Side-chain changes in a minibinder against a CHC2-type zinc finger protein

The binder covers a surface made of several helices and their connecting loops, where hydrophobic side chains and exposed backbone lie among lysines and an arginine. This surface belongs to the zinc finger CHC2-type domain-containing protein of [Eubacterium] siraeum, and the sequence here may be a single domain of it.

Target sequence: MSFSKSKPSNYVTKEQIERARNVDMVEFLERTEGFSVKKSGNGYRCDVHDSLFITNDRKGWYWNSRDEGGNNAIAFCMKIYGQSFTEAVKSLCGDI

Starting binder, 84 residues: NEEEEEEEDERIERLVEHLIEILEEFEELREEDMRKVRRIIRRVLRQGEPPEDSEEVEILKSYIKDEFIRAYVMEIFRYVAENN

In silico complex, binder last:
Amino acid sequence: MSFSKSKPSNYVTKEQIERARNVDMVEFLERTEGFSVKKSGNGYRCDVHDSLFITNDRKGWYWNSRDEGGNNAIAFCMKIYGQSFTEAVKSLCGDI
Amino acid sequence: NEEEEEEEDERIERLVEHLIEILEEFEELREEDMRKVRRIIRRVLRQGEPPEDSEEVEILKSYIKDEFIRAYVMEIFRYVAENN
């Protein structure tokens, strides 16, 4: 139907934001970077970057050698990959 | 022309409602504060210029506690300004 002209172009939905905020950081790093991430103390650490720590709930992270951290994968995409908020959310949601 | 202005006004109002929906989901604002936030958002979007160090924008930022939701709101403001 061609009469509907409104196309979202650079927006994300609240559902996409919520999904992105809840992305499992361990699964994300393994899938996206190919990192081996292992249980370590009260959290997880990446074999290749042992100063990168993931919290026990698998949502937050702190990368000591970069002095960067965040409470979710959106923060990782924005701070480490340099993505905009919209890019980060869309990337984390995949082809939703 | 008048048709383009009406379409842009409707687009702006949809953006206002979108941002309010996001803020309602991710912030805890009293109704009075939400009305003030809505007015600021609408004004900034209708001006169509990049937000600057204005008192009004700083007030808006003070209501948005989540730094990433704040970044999204500012990103939308800049997007609208670039496509104005």

The binder meets the target mainly through helices 1 and 4. All structures and binding effects described here are computed, not measured. Each step is made on the best design so far, called the reference, and is carried forward only if it outperforms that design.

Q: What does I76A do in binder helix 4?

A: Predicted binding is reduced, so the starting design remains the reference. Binder I76 rests against target Y11, and alanine probably cannot fill that space. The variant has no reliable pose to confirm this.

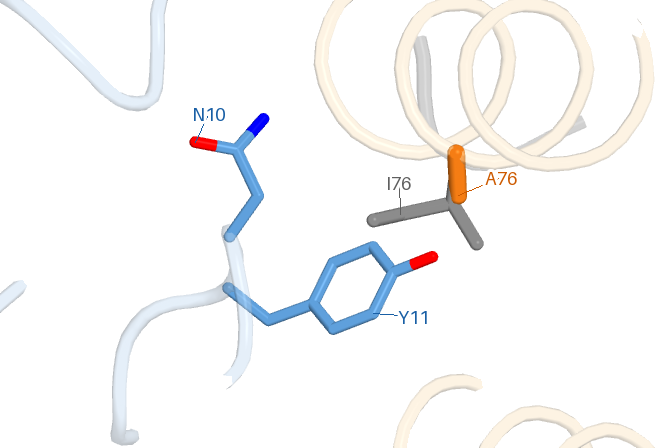
I76A near target N10 and Y11, with the old side chain gray, the new one orange and target residues blue. In every panel, a dashed line is a polar contact in that particular model; the text follows the consensus of the predictions, so the two can differ.

Q: How does Y72F, in the same helix, fare?

A: It is far inferior by the score. Binder Y72 lies against target V12 and F85 and hydrogen-bonds to the V12 backbone. Phenylalanine keeps the ring but lacks the hydroxyl, which suggests that this bond matters, although the variant's placement is uncertain.

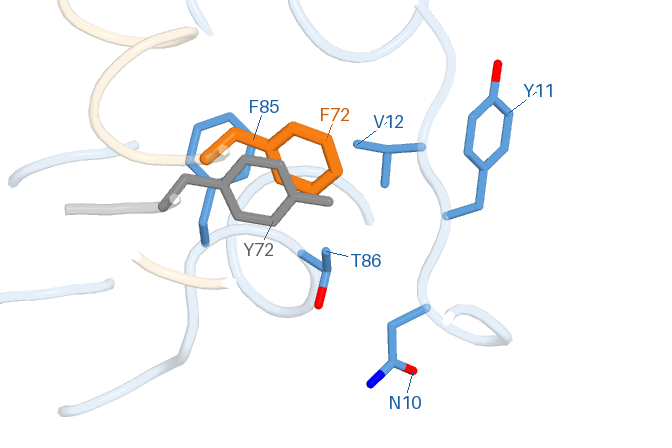
Y72F beside target Y11, V12 and F85.

Q: What comes of E75I+I76N?

A: Predicted binding is greatly reduced, and no dependable pose emerges. Binder E75 hydrogen-bonds to target T86 and the F85 backbone, which an isoleucine side chain cannot do. Asparagine, meanwhile, replaces a hydrophobic partner of target Y11 with a polar one. Either change could be responsible.

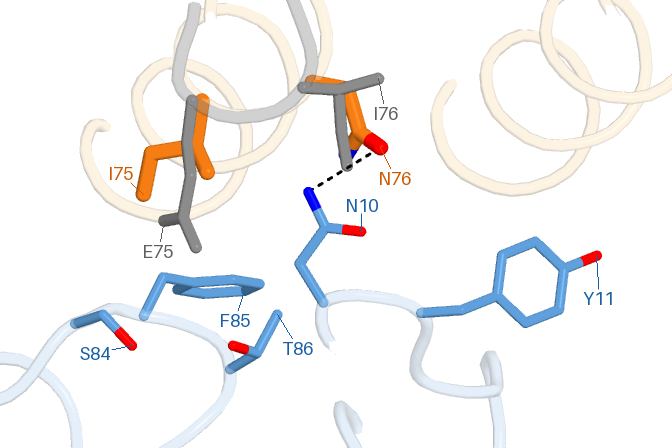
E75I+I76N with target Y11, F85 and T86.

Q: And E75Y alone?

A: Predicted binding is sharply reduced. The complex cannot be modelled with confidence, but a bulky phenol is probably a poor substitute for the carboxylate that bonds to target F85 and T86.

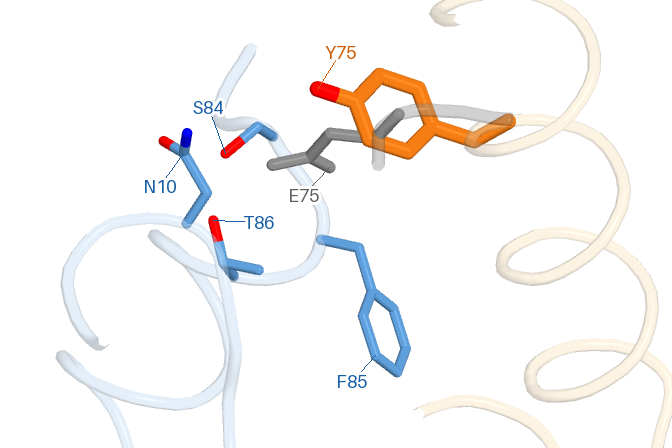
E75Y near target S84, F85 and T86.

Q: What is the effect of Y79D, farther along helix 4?

A: Predicted binding is improved, and this design becomes the reference. Binder Y79 leans on target N10 and Y11, whereas aspartate only grazes N10. These contacts do not explain the gain, though a negative charge may suit the lysine-rich target.

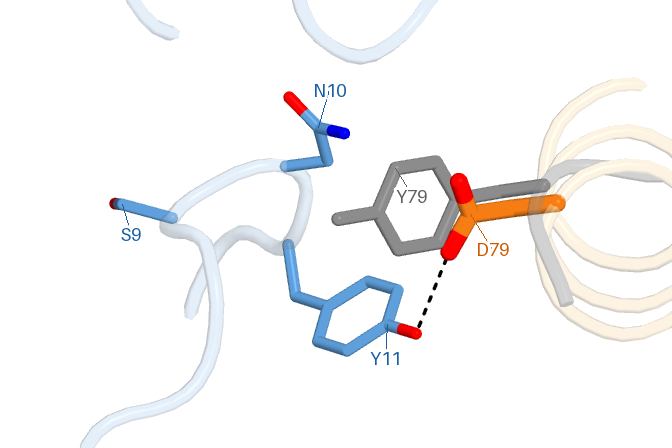
Y79D alongside target S9, N10 and Y11.

Q: What happens with R11E+R14E in binder helix 1?

A: The pair is superior by the score and joins Y79D in the reference. Binder position 11 goes from no lasting contact to brushing target S6. Position 14 trades a light touch on target F3 for packing against P8. Acids may suit the neighbourhood of target K5 and K7 better than arginines do, but neither change is tested alone.

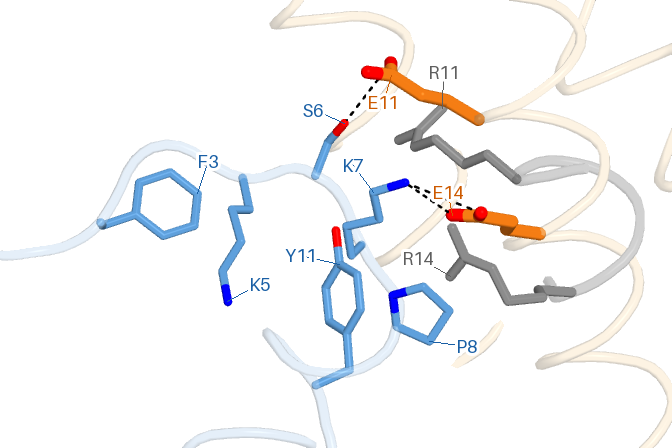
R11E+R14E with target F3, K5, S6, K7 and P8.

Q: How does F26V in helix 1 compare?

A: Predicted binding is greatly reduced. The ring of binder F26 spans target K14, I17 and R21, while valine scarcely reaches R21. A salt bridge appears between binder E25 and target K14, but apparently cannot make up for the lost packing.

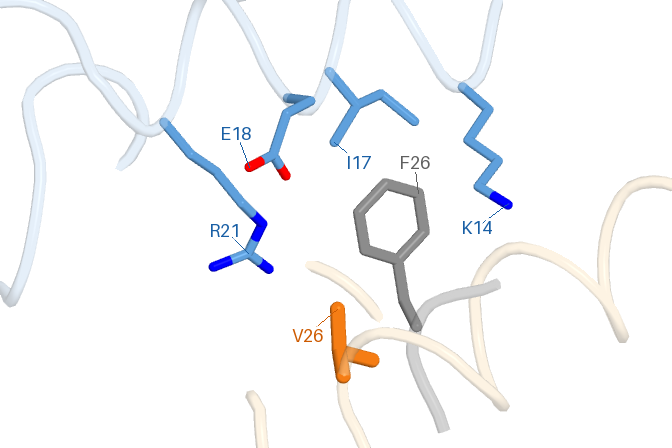
F26V facing target K14, I17, E18 and R21.

Q: What about its neighbour, with E25D?

A: The variant is inferior by the score. Binder E25 lies against target K14, and the shorter aspartate keeps that contact while adding a salt bridge. The contacts leave this loss unexplained.

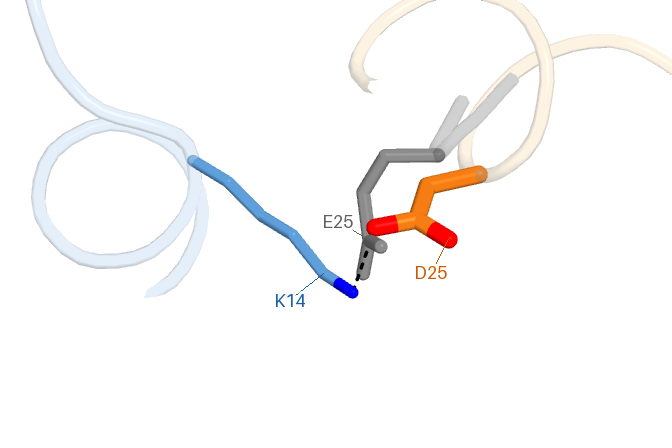
E25D next to target K14.

Q: Where does I22L+F26A lead?

A: Predicted binding is strongly reduced. In helix 1, leucine preserves the contacts of binder I22 with target K14 and I17, but alanine at 26 loses touch with the target. Binder E25 again gains a salt bridge to target K14. The missing ring is a plausible cause, as with F26V, though leucine may contribute.

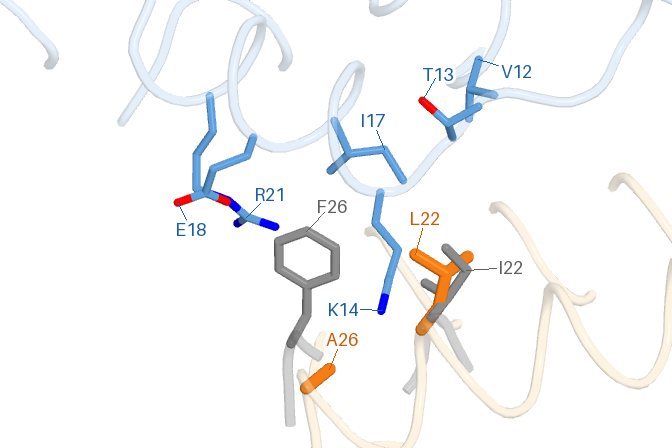
I22L+F26A with target K14, I17 and R21.

Q: What does I22V+I69W do?

A: It is far inferior by the score. Valine keeps target I17 but loses K14. In helix 4, binder I69 grazes target F85, whereas tryptophan finds no stable partner. The binder also shifts, and its F26 parts from target K14. The smaller residue, the larger one or both may disturb the fit.

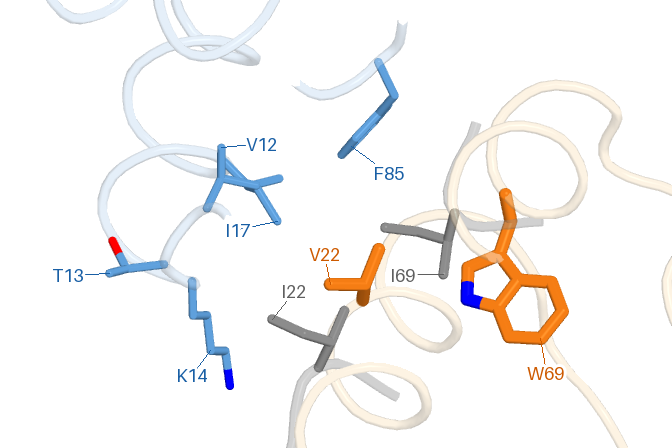
I22V+I69W among target K14, I17 and F85.

Q: How does the binder respond to E11Q+E75Q?

A: Predicted binding is greatly reduced, with no trustworthy pose. Binder E11 only brushes target S6, while E75 in this reference hydrogen-bonds to target T86 and to the backbone of both F85 and T86. Glutamine retains glutamate's size, so charge or hydrogen-bond pattern probably matters at one or both sites.

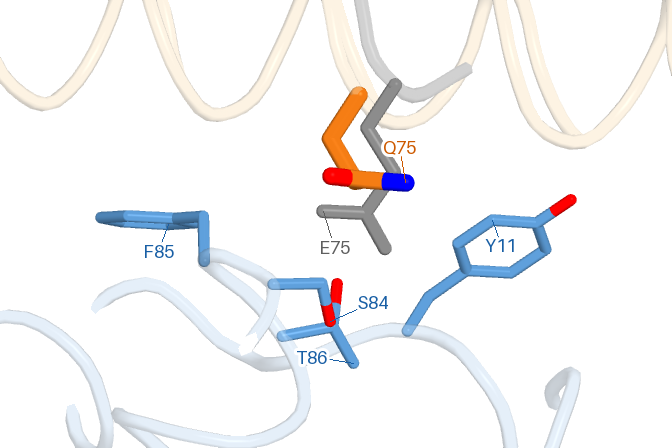
The E75Q change near target S84, F85 and T86.

Q: What follows from E75D?

A: It is far inferior by the score, and its position on the target is uncertain. Aspartate keeps the charge but is one carbon shorter, so it may fail to reach the backbone of target F85 and T86.

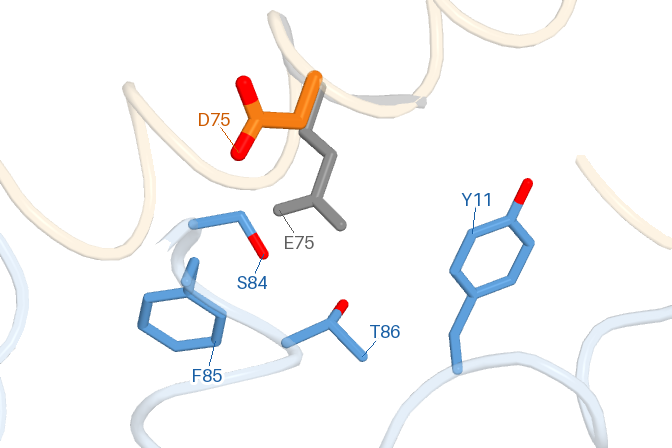
E75D laid onto the earlier design's pose, near target S84, F85 and T86.

Q: What is the result of I76L?

A: Predicted binding is greatly reduced. Leucine has the size of isoleucine but branches differently, and it loses the contact with target Y11. Binder F26 also leaves target K14, although binder H18, E21 and Y72 gain packing with target Y11, K14 and T86, respectively. Position 76 seems to depend on shape as well as hydrophobicity.

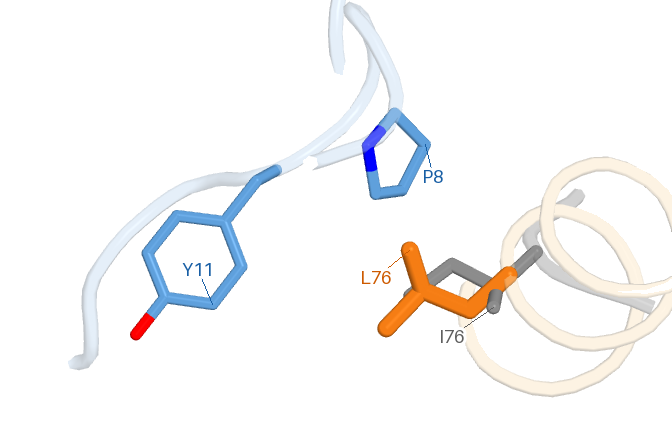
I76L beside target P8 and Y11.

Q: How does E75L turn out?

A: By the score it is far inferior, and no convincing pose is found. Leucine's hydrocarbon side chain cannot reproduce the hydrogen bonds to target F85 and T86, which likely accounts for the loss.

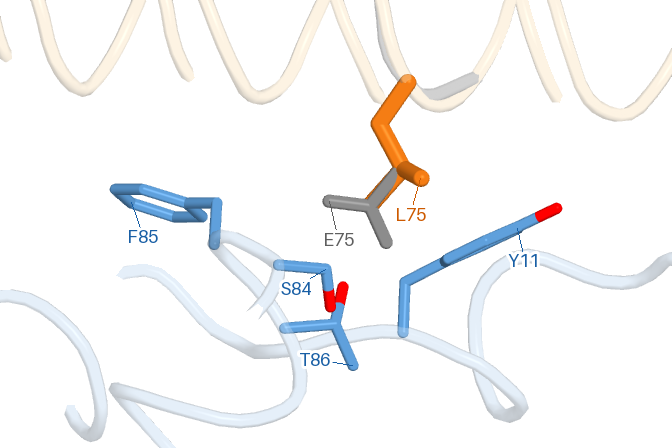
E75L laid onto the earlier design's pose, with target S84, F85 and T86.

Q: What does D79E bring?

A: Predicted binding is reduced. In the current reference, binder D79 hydrogen-bonds to target Y11. The longer glutamate instead meets target P8 and bonds to S9, including its backbone. Binder E8, E21 and E75 gain packing on target F3, K14 and T86, respectively, but binder I76 loses target Y11. The losses at Y11 may outweigh these additions.

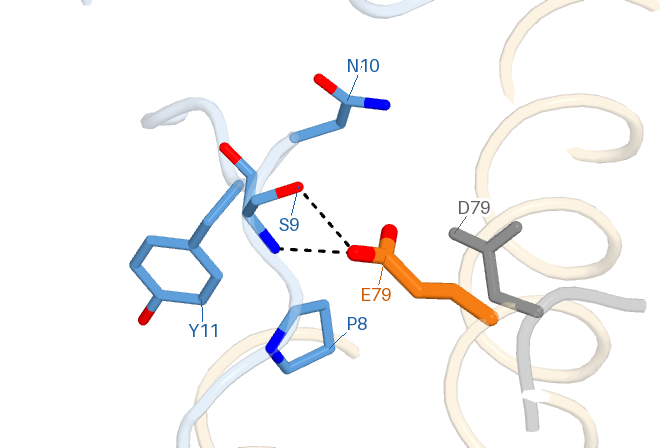
D79E with target P8, S9, N10 and Y11.

Q: What happens with E11G+D79F?

A: Predicted binding is sharply reduced. Glycine gives up the faint contact with target S6 and may loosen helix 1. Phenylalanine rests on target N10 without bonding to Y11. Binder E21 gains packing and a salt bridge with target K14, and binder E75 a hydrogen bond to target S84. The cost cannot be assigned to either change alone.

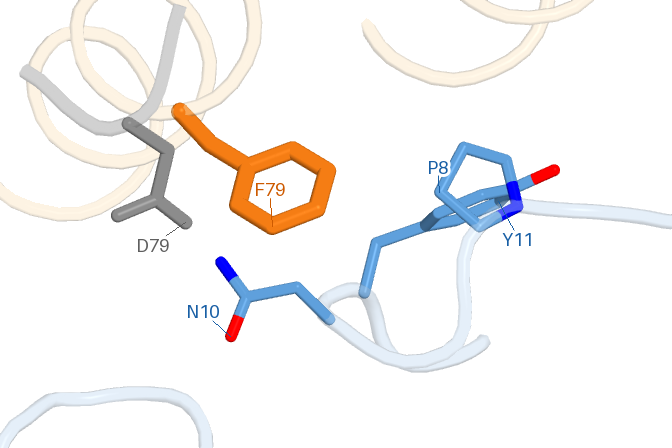
The D79F change beside target P8, N10 and Y11.

Q: And D79S?

A: It is inferior by the score, so aspartate stays. Serine, short and uncharged, loses the bond to target Y11 and just skims P8. That loss seems to count for more than the new contacts of binder E21 with target K14, including a salt bridge, and of binder Y72 with target T86.

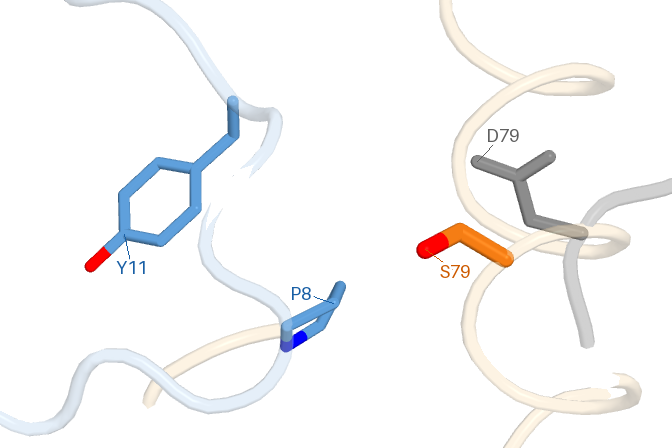
D79S near target P8 and Y11.

Q: What is the effect of E75M?

A: The variant is far inferior by the score. Methionine gives up the hydrogen bonds that binder E75 makes to target F85 and T86, and lies against target N10 and Y11 instead. The binder moves on the target, and its F68 loses contact with target A75 and K79. As with the other replacements at 75, this suggests that the position needs both the reach and the carboxylate of glutamate.

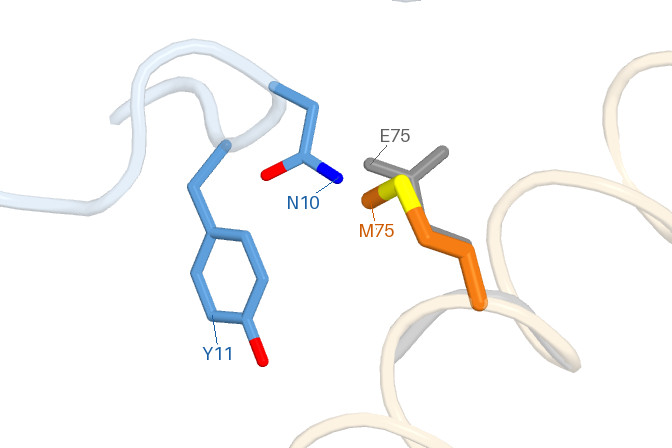
E75M beside target N10 and Y11, with the old binder laid onto the new pose.

Q: How does F68L in helix 4 fare?

A: Predicted binding is greatly improved, and the change is kept. Binder F68 sits against target A75, M78, K79 and F85. Leucine retains A75 and F85, releases M78 and K79, and reaches I74. The smaller branched side chain may fit this hydrophobic patch more comfortably. Binder E21 also gains packing and a salt bridge with target K14, but these appear in inferior variants too.

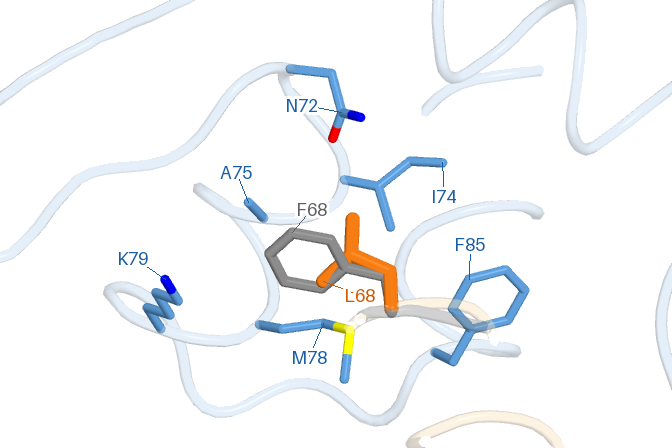
F68L among target I74, A75, M78, K79 and F85.

The best design overall carries R11E+R14E+F68L+Y79D. It is far superior to the start by the score, and its interface is predicted with confidence.

Final sequence: NEEEEEEEDEEIEELVEHLIEILEEFEELREEDMRKVRRIIRRVLRQGEPPEDSEEVEILKSYIKDELIRAYVMEIFRDVAENN

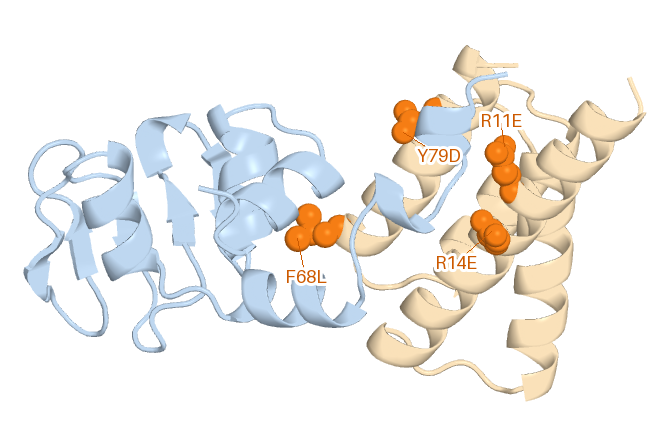
The whole final complex, with the target pale blue, the binder pale orange and side chains that differ from the start as orange spheres.

What does this target want from a binder? On helix 4, the predictions favor glutamate at 75, bonding to the backbone of target F85 and T86, and tyrosine at 72, bonding to the backbone of target V12. They also favor leucine at 68 against target I74, A75 and F85, with isoleucine at 76 and aspartate at 79 both engaging target Y11. On helix 1, they favor phenylalanine at 26 across target K14, I17 and R21, and glutamate over aspartate at 25. Binder I22 shares that patch, though it is changed only in pairs. Glutamates at 11 and 14, taken together, are preferred to arginines near the target's lysine-bearing N-terminal stretch.

The predictions argue against shrinking binder F26, removing the hydroxyl of binder Y72 or substituting binder E75. Even conservative changes such as E75D and I76L carry large predicted costs, and an extra salt bridge to target K14 is not by itself a sign of a better design.